# Reading the interface of a minibinder against VapC

The target is the bacterial ribonuclease VapC, and the binder is a 68-residue design with four helices. Every structure here is computed, and every reported effect on binding comes from calculation rather than experiment.

Target sequence: MRAYLDSDILIWHLRGEIRALDFIRSLQDSHAYALWIGALQRAEIIFFMRPSEEADTLLFLSEFKTAPVDQVIVDEAGSLYRRWRPSHGIDINDAILAATVMRTGGTLFTLNSKHYPMPGIVVKKAW

Starting binder: SLEEMARSAMKKFKKALASGSSDAFYELGKELSPEERSLLLVIIVMASGGDYDPDDAFEILFTFFERQ

Predicted complex (target, then binder):
Amino acid sequence: MRAYLDSDILIWHLRGEIRALDFIRSLQDSHAYALWIGALQRAEIIFFMRPSEEADTLLFLSEFKTAPVDQVIVDEAGSLYRRWRPSHGIDINDAILAATVMRTGGTLFTLNSKHYPMPGIVVKKAW
Amino acid sequence: SLEEMARSAMKKFKKALASGSSDAFYELGKELSPEERSLLLVIIVMASGGDYDPDDAFEILFTFFERQ
């Protein structure tokens, strides 16, 4: 089953937060999940990392498969954004990740589960 | 507006790319608001996926996300 990790979990891990490390290892040790991220979550880390951290960052990201963003996902994300932004303040990145998980199946892990109110997505707070 | 923010972010991104500095993108990330970063990355990811060129990604972003 796919475990999609939101960028907040990944960023806390790269900053040395032990709860993020423990959480990621618990997913790996369960053998129930393949680790996934969205293309936007990967891009946020890659584009804005310190150059001195590049080797370590790329080694960490090698543990994850990356889901692409195609036109079907963009169309669905637009619908989710218009539906849920007024009531829940979701952003465009939230909508695209939600659409990705809804299309592929799996579980989305995040620290901000309130940004994923959509029916049809399995969301769990990481800690 | 989202369009004005995205155009501004893209202009800064092109300037950072042209600079050749290894730190330019890290520094750019500190200058951009969270929303500006999100809009910039959406355009880049859509264009890099091969389904869109950058101009198409820009138009799709504002057509699909801002209107019914």

The binder's third helix lies across the site. Its Leu41, Val42, Ile44, Val45 and Met46 cover a largely nonpolar target surface that includes Leu40, Phe47, Phe48, Val74 and Ile96, while its Ser38 hydrogen-bonds to target Asn93. On one flank, binder Phe13 and Phe25 meet target Phe47, and binder Tyr26 hydrogen-bonds to target Arg50. On the other, Phe65 of the fourth helix rests on target Ala77, Gly78, Tyr81 and Ile92.

Each candidate carries mutations in the binder and is compared with the template, the best design so far.

## 1. Asp23Tyr + Val45Ala + Glu66Lys

This variant is predicted to bind about as tightly as the template. Tyr23 packs on target Pro51, which aspartate only grazed. Ala45 still reaches target Ala39, Leu40 and Val69 despite its smaller size, and position 66 stays off the interface. Elsewhere, gains and losses may cancel: binder Tyr26 picks up target Pro51, for instance, while binder Tyr52 loses target Gln71. The template stays.

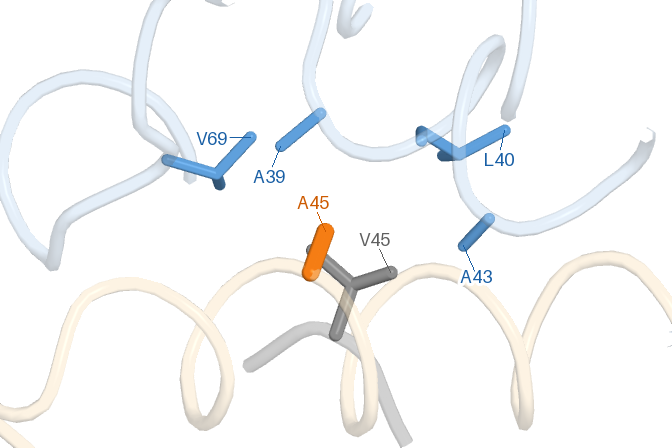
Val45Ala beside target Ala39, Leu40, Ala43 and Val69, with the old side chain gray, the new one orange and target residues blue. Here and below, any dashes link polar atoms that lie close in one sampled model; the description keeps to bonds found in a majority of the models.

## 2. Ser38Gly + Leu40Met + Leu61Met

Introducing these mutations lowers predicted affinity, and the model cannot place the binder reliably. Glycine removes the hydroxyl with which Ser38 could bond to target Asn93, and it also tends to destabilize helices. The methionines replace leucines that brushed target Phe48 and packed on target Ile92, respectively. Any of the three could be responsible.

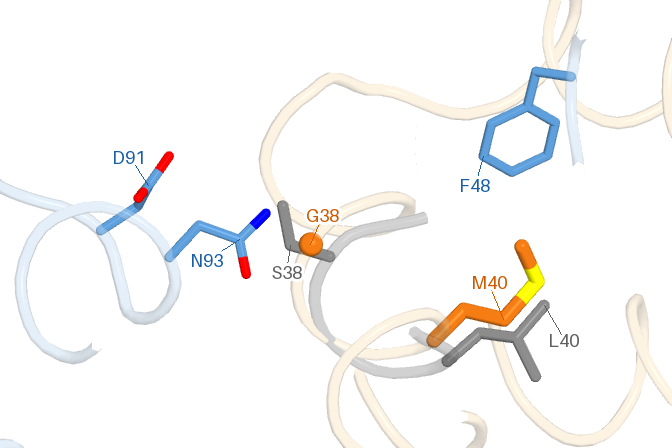
Ser38Gly and Leu40Met with target Phe48, Asp91 and Asn93.

## 3. Phe13Trp + Arg37His + Ser38Arg

The model suggests that this set leaves affinity lower than before, with no dependable binding geometry. In the template, Phe13 and Arg37 pack on target Phe47 and Phe48, respectively. Tryptophan needs more room, histidine lacks arginine's reach, and a long, charged Arg38 may fit poorly where serine bonded to target Asn93.

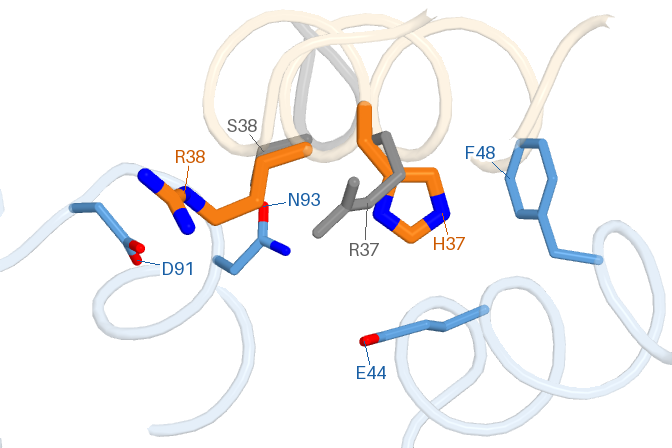
Arg37His and Ser38Arg with target Glu44, Phe48, Asp91 and Asn93.

## 4. Val45Ala + Leu61Ala + Phe65Leu

This candidate is expected to bind less tightly than the template, and its placement is uncertain. All three mutations shrink nonpolar side chains that touch the target. Val45Ala was tolerated in candidate 1, so suspicion falls more on Leu61Ala and Phe65Leu, which together strip material from around target Ile92.

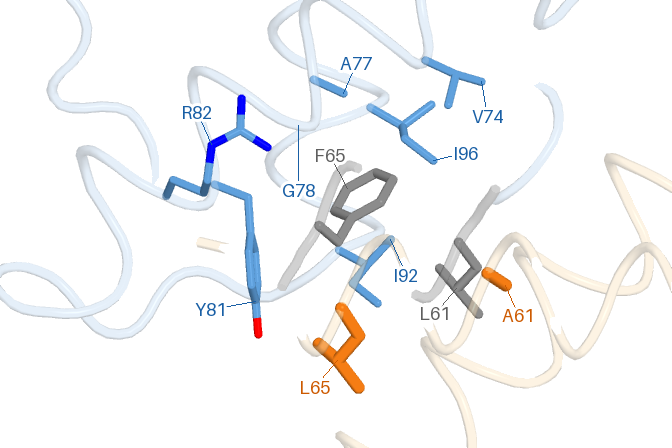
Phe65Leu and Leu61Ala with target Val74, Ala77, Gly78, Tyr81, Arg82, Ile92 and Ile96.

## 5. Tyr26Phe + Phe64Trp + Arg67Trp

These mutations reduce computed affinity and leave the binding mode unresolved. Phe26 keeps the ring but lacks the hydroxyl available for bonding to target Arg50. Phe64 made a backbone hydrogen bond to target Arg82, and Arg67 had no lasting contact. Two tryptophans may crowd this end of the binder, though that cannot be separated from the missing hydroxyl.

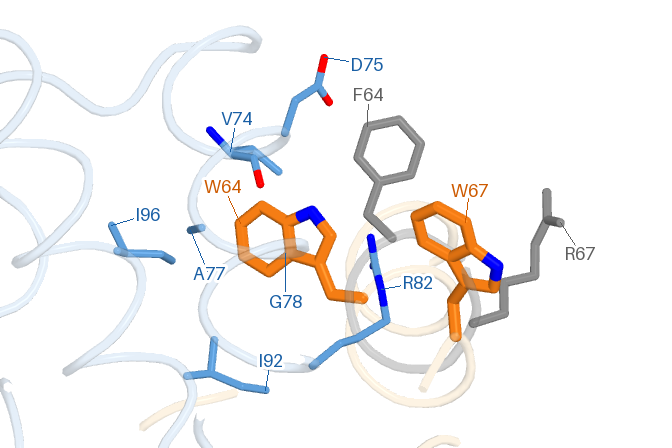
Phe64Trp and Arg67Trp, laid onto the template's pose, with target Val74, Asp75, Ala77, Gly78, Arg82, Ile92 and Ile96.

## 6. Met5Lys + Met46Leu + Gln68Asn

The model leaves affinity about where it was. Position 5 stays clear of the target. Leu46 only skims target Val69 and Val74, whereas methionine packed on Val74. Asn68 trades packing on target Arg82 for a backbone hydrogen bond to it, and binder Leu39 gains target Ile92. These small exchanges appear to balance, and the template is kept.

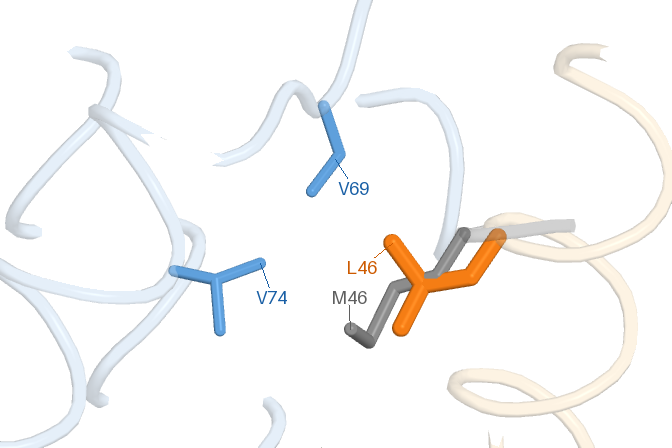
Met46Leu with target Val69 and Val74.

## 7. Phe25Met + Leu39Phe + Ile44Val

Predicted binding is about as tight as the template's. Flexible Met25 keeps target Phe47 and adds Phe48, Val44 still meets target Phe47, and Phe39 grazes target Ile92 just as leucine did. Binder Asp51 gains a hydrogen bond to the backbone of target Gln71, while binder Phe64 loses its bond to target Arg82. These nonpolar swaps seem tolerable, but none is carried forward.

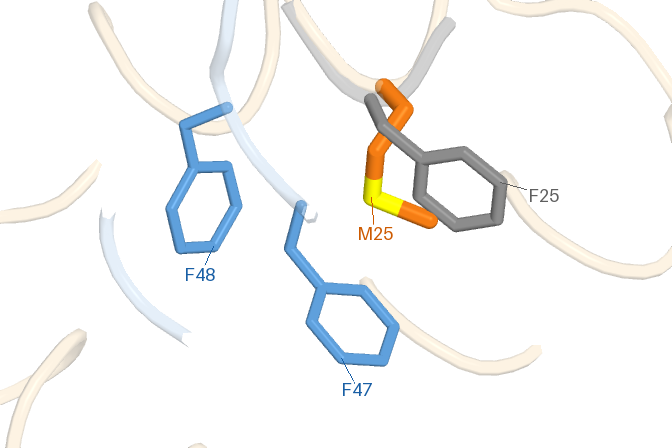
Phe25Met with target Phe47 and Phe48.

## 8. Tyr26Glu + Asp51Gly + Glu66Lys

Introducing this trio lowers modelled affinity, and no trustworthy complex emerges. Glutamate might seem a natural partner for target Arg50, but it gives up the ring that packed on target Met49 and Arg50. Gly51 adds flexibility to a loop beside target Asp70 and Gln71. Either is a likelier cause than Glu66Lys, which was tolerated in candidate 1.

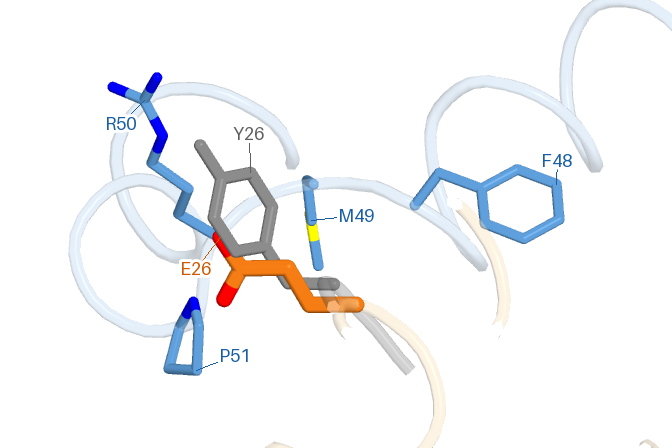
Tyr26Glu with target Phe48, Met49, Arg50 and Pro51.

## 9. Phe13Tyr + Phe65Tyr + Glu66Lys

The model suggests weaker binding than before and cannot settle on an arrangement. Both phenylalanines gain a hydroxyl, one beside target Phe47 and the other in the patch around target Gly78 and Ile92. Burying a hydroxyl without a hydrogen-bond partner is costly, which could explain the loss at either position.

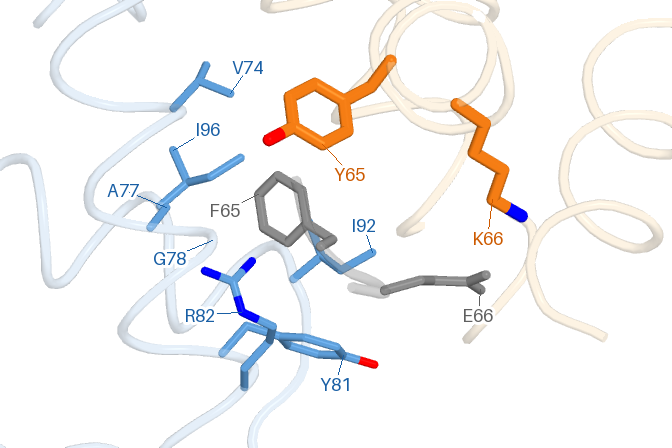
Phe65Tyr and Glu66Lys, laid onto the template's pose, with target Val74, Ala77, Gly78, Tyr81, Arg82, Ile92 and Ile96.

## 10. Ser22Met + Arg37Met + Gln68Thr

This variant is predicted to bind less tightly, with its position on the target in doubt. The original residues touched target Pro51, Phe48 and Arg82, respectively. Met37 keeps a long chain but loses the positive charge that can favor an aromatic face such as that of Phe48. That is one possible cause, and the contacts do not single it out.

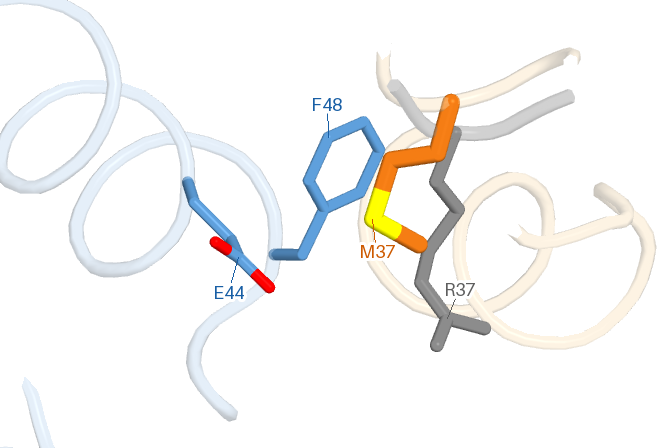
Arg37Met with target Glu44 and Phe48.

## 11. Gly50Asp + Phe64Ala + Gln68Asn

These mutations raise predicted affinity by a large margin. Ala64 keeps the backbone hydrogen bond to target Arg82 and now packs on target Val74. Asp50 makes no lasting contact, and Asn68 only brushes target Arg82. Binder Ser38 and Leu39 take up packing on target Ile92 as binder Val42 and Leu61 release it, and binder Tyr52 gains target Asp70.

Removing the ring at 64 may let the fourth helix settle closer, consistent with the poorer showing of the Trp64 candidate. Gln68Asn brought no net gain in candidate 6, but an indirect role for Asp50 remains possible. All three enter the new template.

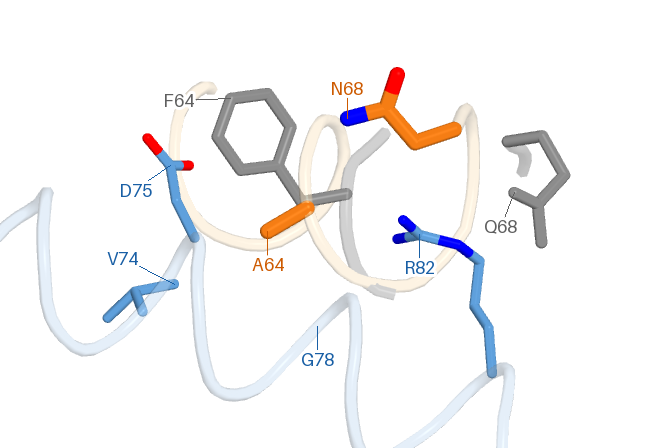
Phe64Ala and Gln68Asn with target Val74, Asp75, Gly78 and Arg82.

## 12. Phe13Tyr + Lys30Gln + Ser38Lys

The model puts affinity far below the new template's. Tyr13 still packs on target Phe47, and position 30 remains out of contact. Lys38 forms a salt bridge with target Asp91 but gives up serine's hydrogen bond to target Asn93 and its packing on Ile92. Binder Ser22 also loses target Pro51, and binder Phe65 loses target Ala95. The salt bridge apparently cannot offset the combined costs.

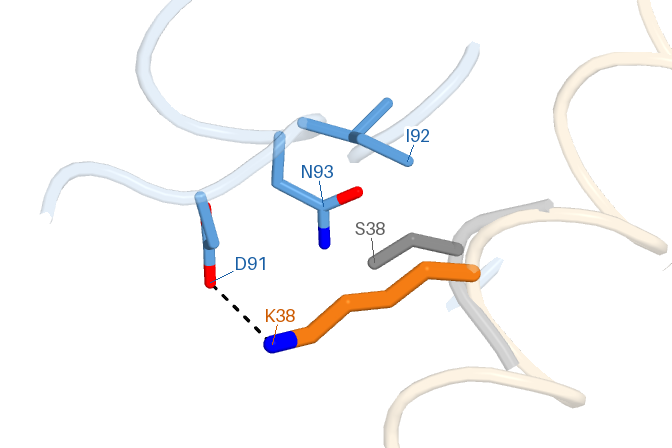
Ser38Lys with target Asp91, Ile92 and Asn93.

## 13. Glu35Trp + Phe65Lys + Asn68Trp

This candidate is expected to bind far less tightly, and it cannot be positioned with confidence. In the template, Phe65 now also reaches target Val74, Ala95 and Ile96. Putting a charged lysine into that nonpolar pocket is the most plausible problem. The tryptophans add bulk where contacts were light, near target Tyr81, Arg82 and Arg85, and may contribute.

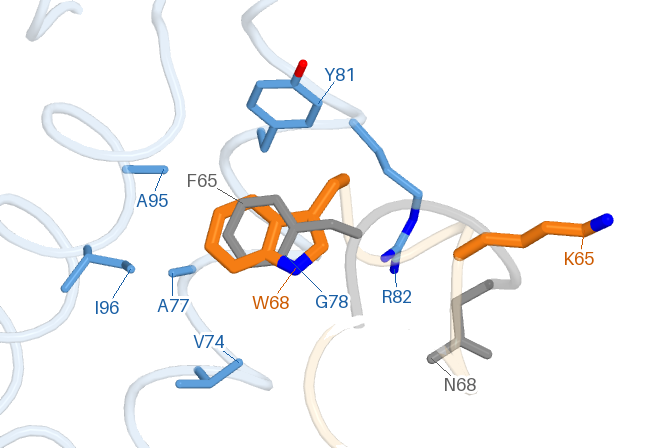
Phe65Lys and Asn68Trp, laid onto the template's pose, with target Val74, Ala77, Gly78, Tyr81, Arg82, Ala95 and Ile96.

## 14. Glu27Asp + Tyr52Glu + Arg67Lys

Introducing these mutations sharply lowers computed affinity. Positions 27 and 67 keep their charges and stay off the target. Tyr52, however, packed on target Asp70 and Gln71 and hydrogen-bonded to the Gln71 backbone, and Glu52 does none of this. Repulsion from Asp70 may compound the loss. Binder Phe65 also slips from target Ala95, but Tyr52Glu is the leading suspect.

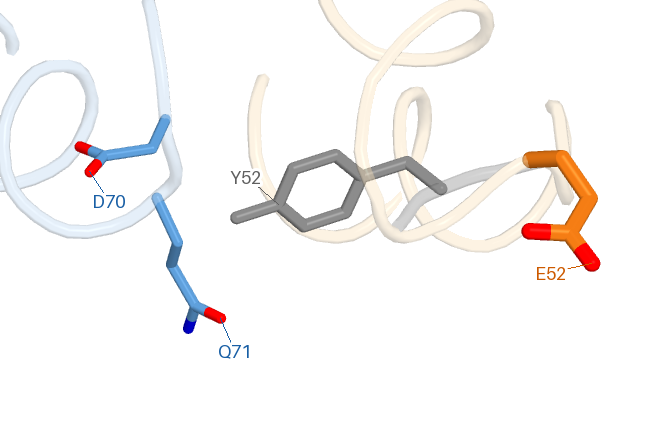
Tyr52Glu with target Asp70 and Gln71.

## 15. Phe25Ile + Tyr26Asn + Ile60Phe

The model suggests much weaker binding and offers no reliable placement. Asn26 is probably too short to reproduce tyrosine's packing and hydrogen bond at target Met49 and Arg50. Phe60 may crowd target Gln71 and Val74, where isoleucine fitted. Phe25 touches target Phe47 and Phe48 only lightly in this template, and methionine was tolerated there earlier, so Ile25 is harder to judge.

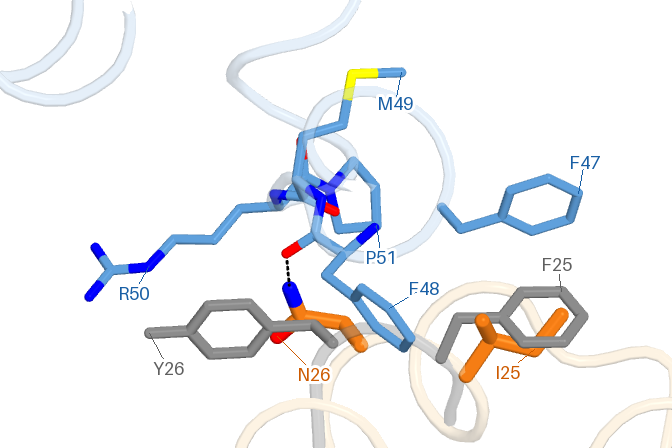
Tyr26Asn and Phe25Ile with target Phe47, Phe48, Met49, Arg50 and Pro51.

## 16. Leu2Met + Lys15Glu + Ser38Lys

This variant is predicted to bind less tightly than the template. Met2 gains target Ile92, and position 15 makes no contact. Lys38 again pairs with target Asp91 at the expense of the Asn93 hydrogen bond and its own packing on Ile92. Seeing a loss with different accompanying mutations strengthens the inference that serine suits this spot better.

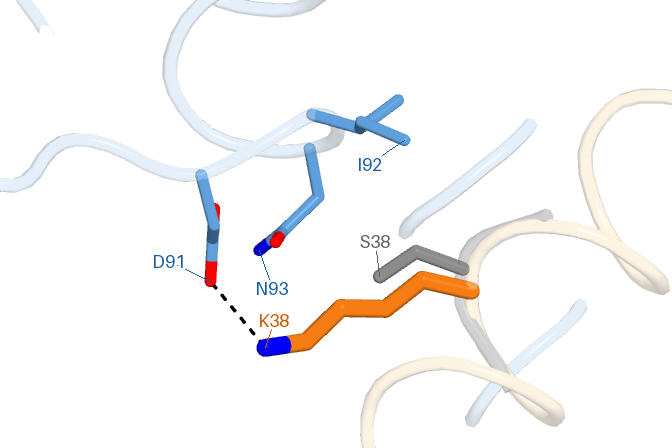
Ser38Lys with target Asp91, Ile92 and Asn93.

## 17. Pro54Leu + Phe58Met + Arg67Pro

These mutations raise predicted affinity. Pro67 packs on target Arg82, where arginine had no lasting contact, and its ring may stiffen the binder's tail. Positions 54 and 58 in the fourth helix do not engage the target, so any contribution is presumably indirect. Binder Ser22 loses target Pro51, suggesting that this contact is dispensable. No mutation is tested alone, and all three are carried forward.

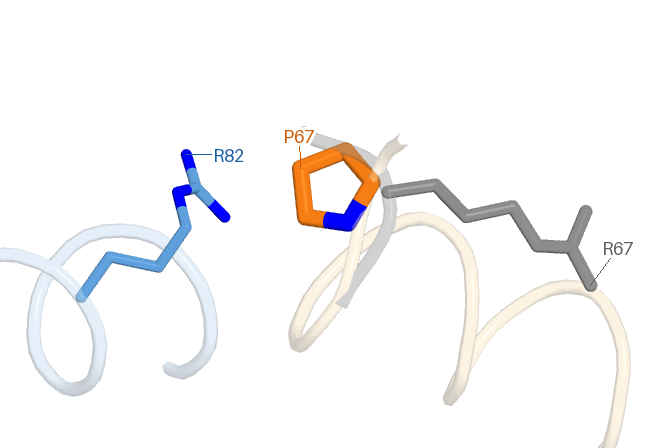
Arg67Pro with target Arg82.

## The resulting design

Candidate 17 is the best overall, with a confidently modelled interface and far stronger predicted binding than the start. It carries Gly50Asp + Pro54Leu + Phe58Met + Phe64Ala + Arg67Pro + Gln68Asn.

Final binder: SLEEMARSAMKKFKKALASGSSDAFYELGKELSPEERSLLLVIIVMASGDDYDLDDAMEILFTAFEPN

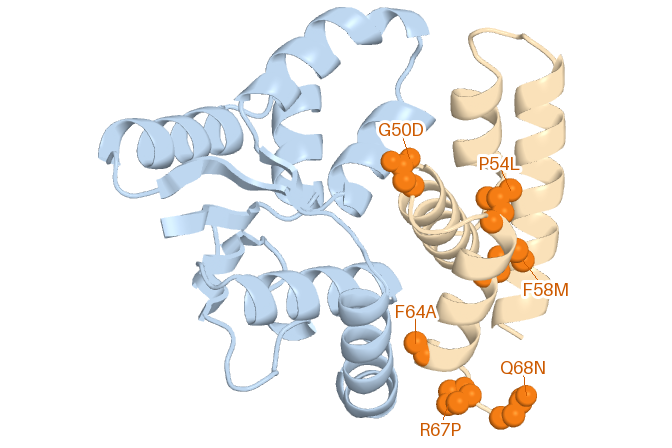
The whole final complex, with the target pale blue, the binder pale orange and side chains that differ from the start as orange spheres.

## What the target wants

The predictions favor a nonpolar center, with binder Leu41, Val42, Ile44, Val45 and Met46 covering the target surface from Phe47 across to Val74 and Ile96. Modest nonpolar swaps at binder positions 25, 44, 45 and 46 can be tolerated. Binder Phe13 and Arg37 are best kept against target Phe47 and Phe48.

Around that center, the favored binder residues are a small, hydrogen-bonding serine at 38 for target Asn93, and tyrosines at 26 and 52 that both pack and hydrogen-bond, at target Arg50 and Gln71 respectively. The fourth helix does best with phenylalanine at 65 in the pocket around target Gly78 and Ile92, a small alanine at 64 against target Val74, and a following proline at 67 against target Arg82.

The predictions disfavor long, positive side chains at binder position 38 even when a salt bridge forms, polar or smaller replacements for Phe65, extra bulk at 60 or 64, and replacing either tyrosine. Because mutations always came in groups, each of these preferences remains an inference.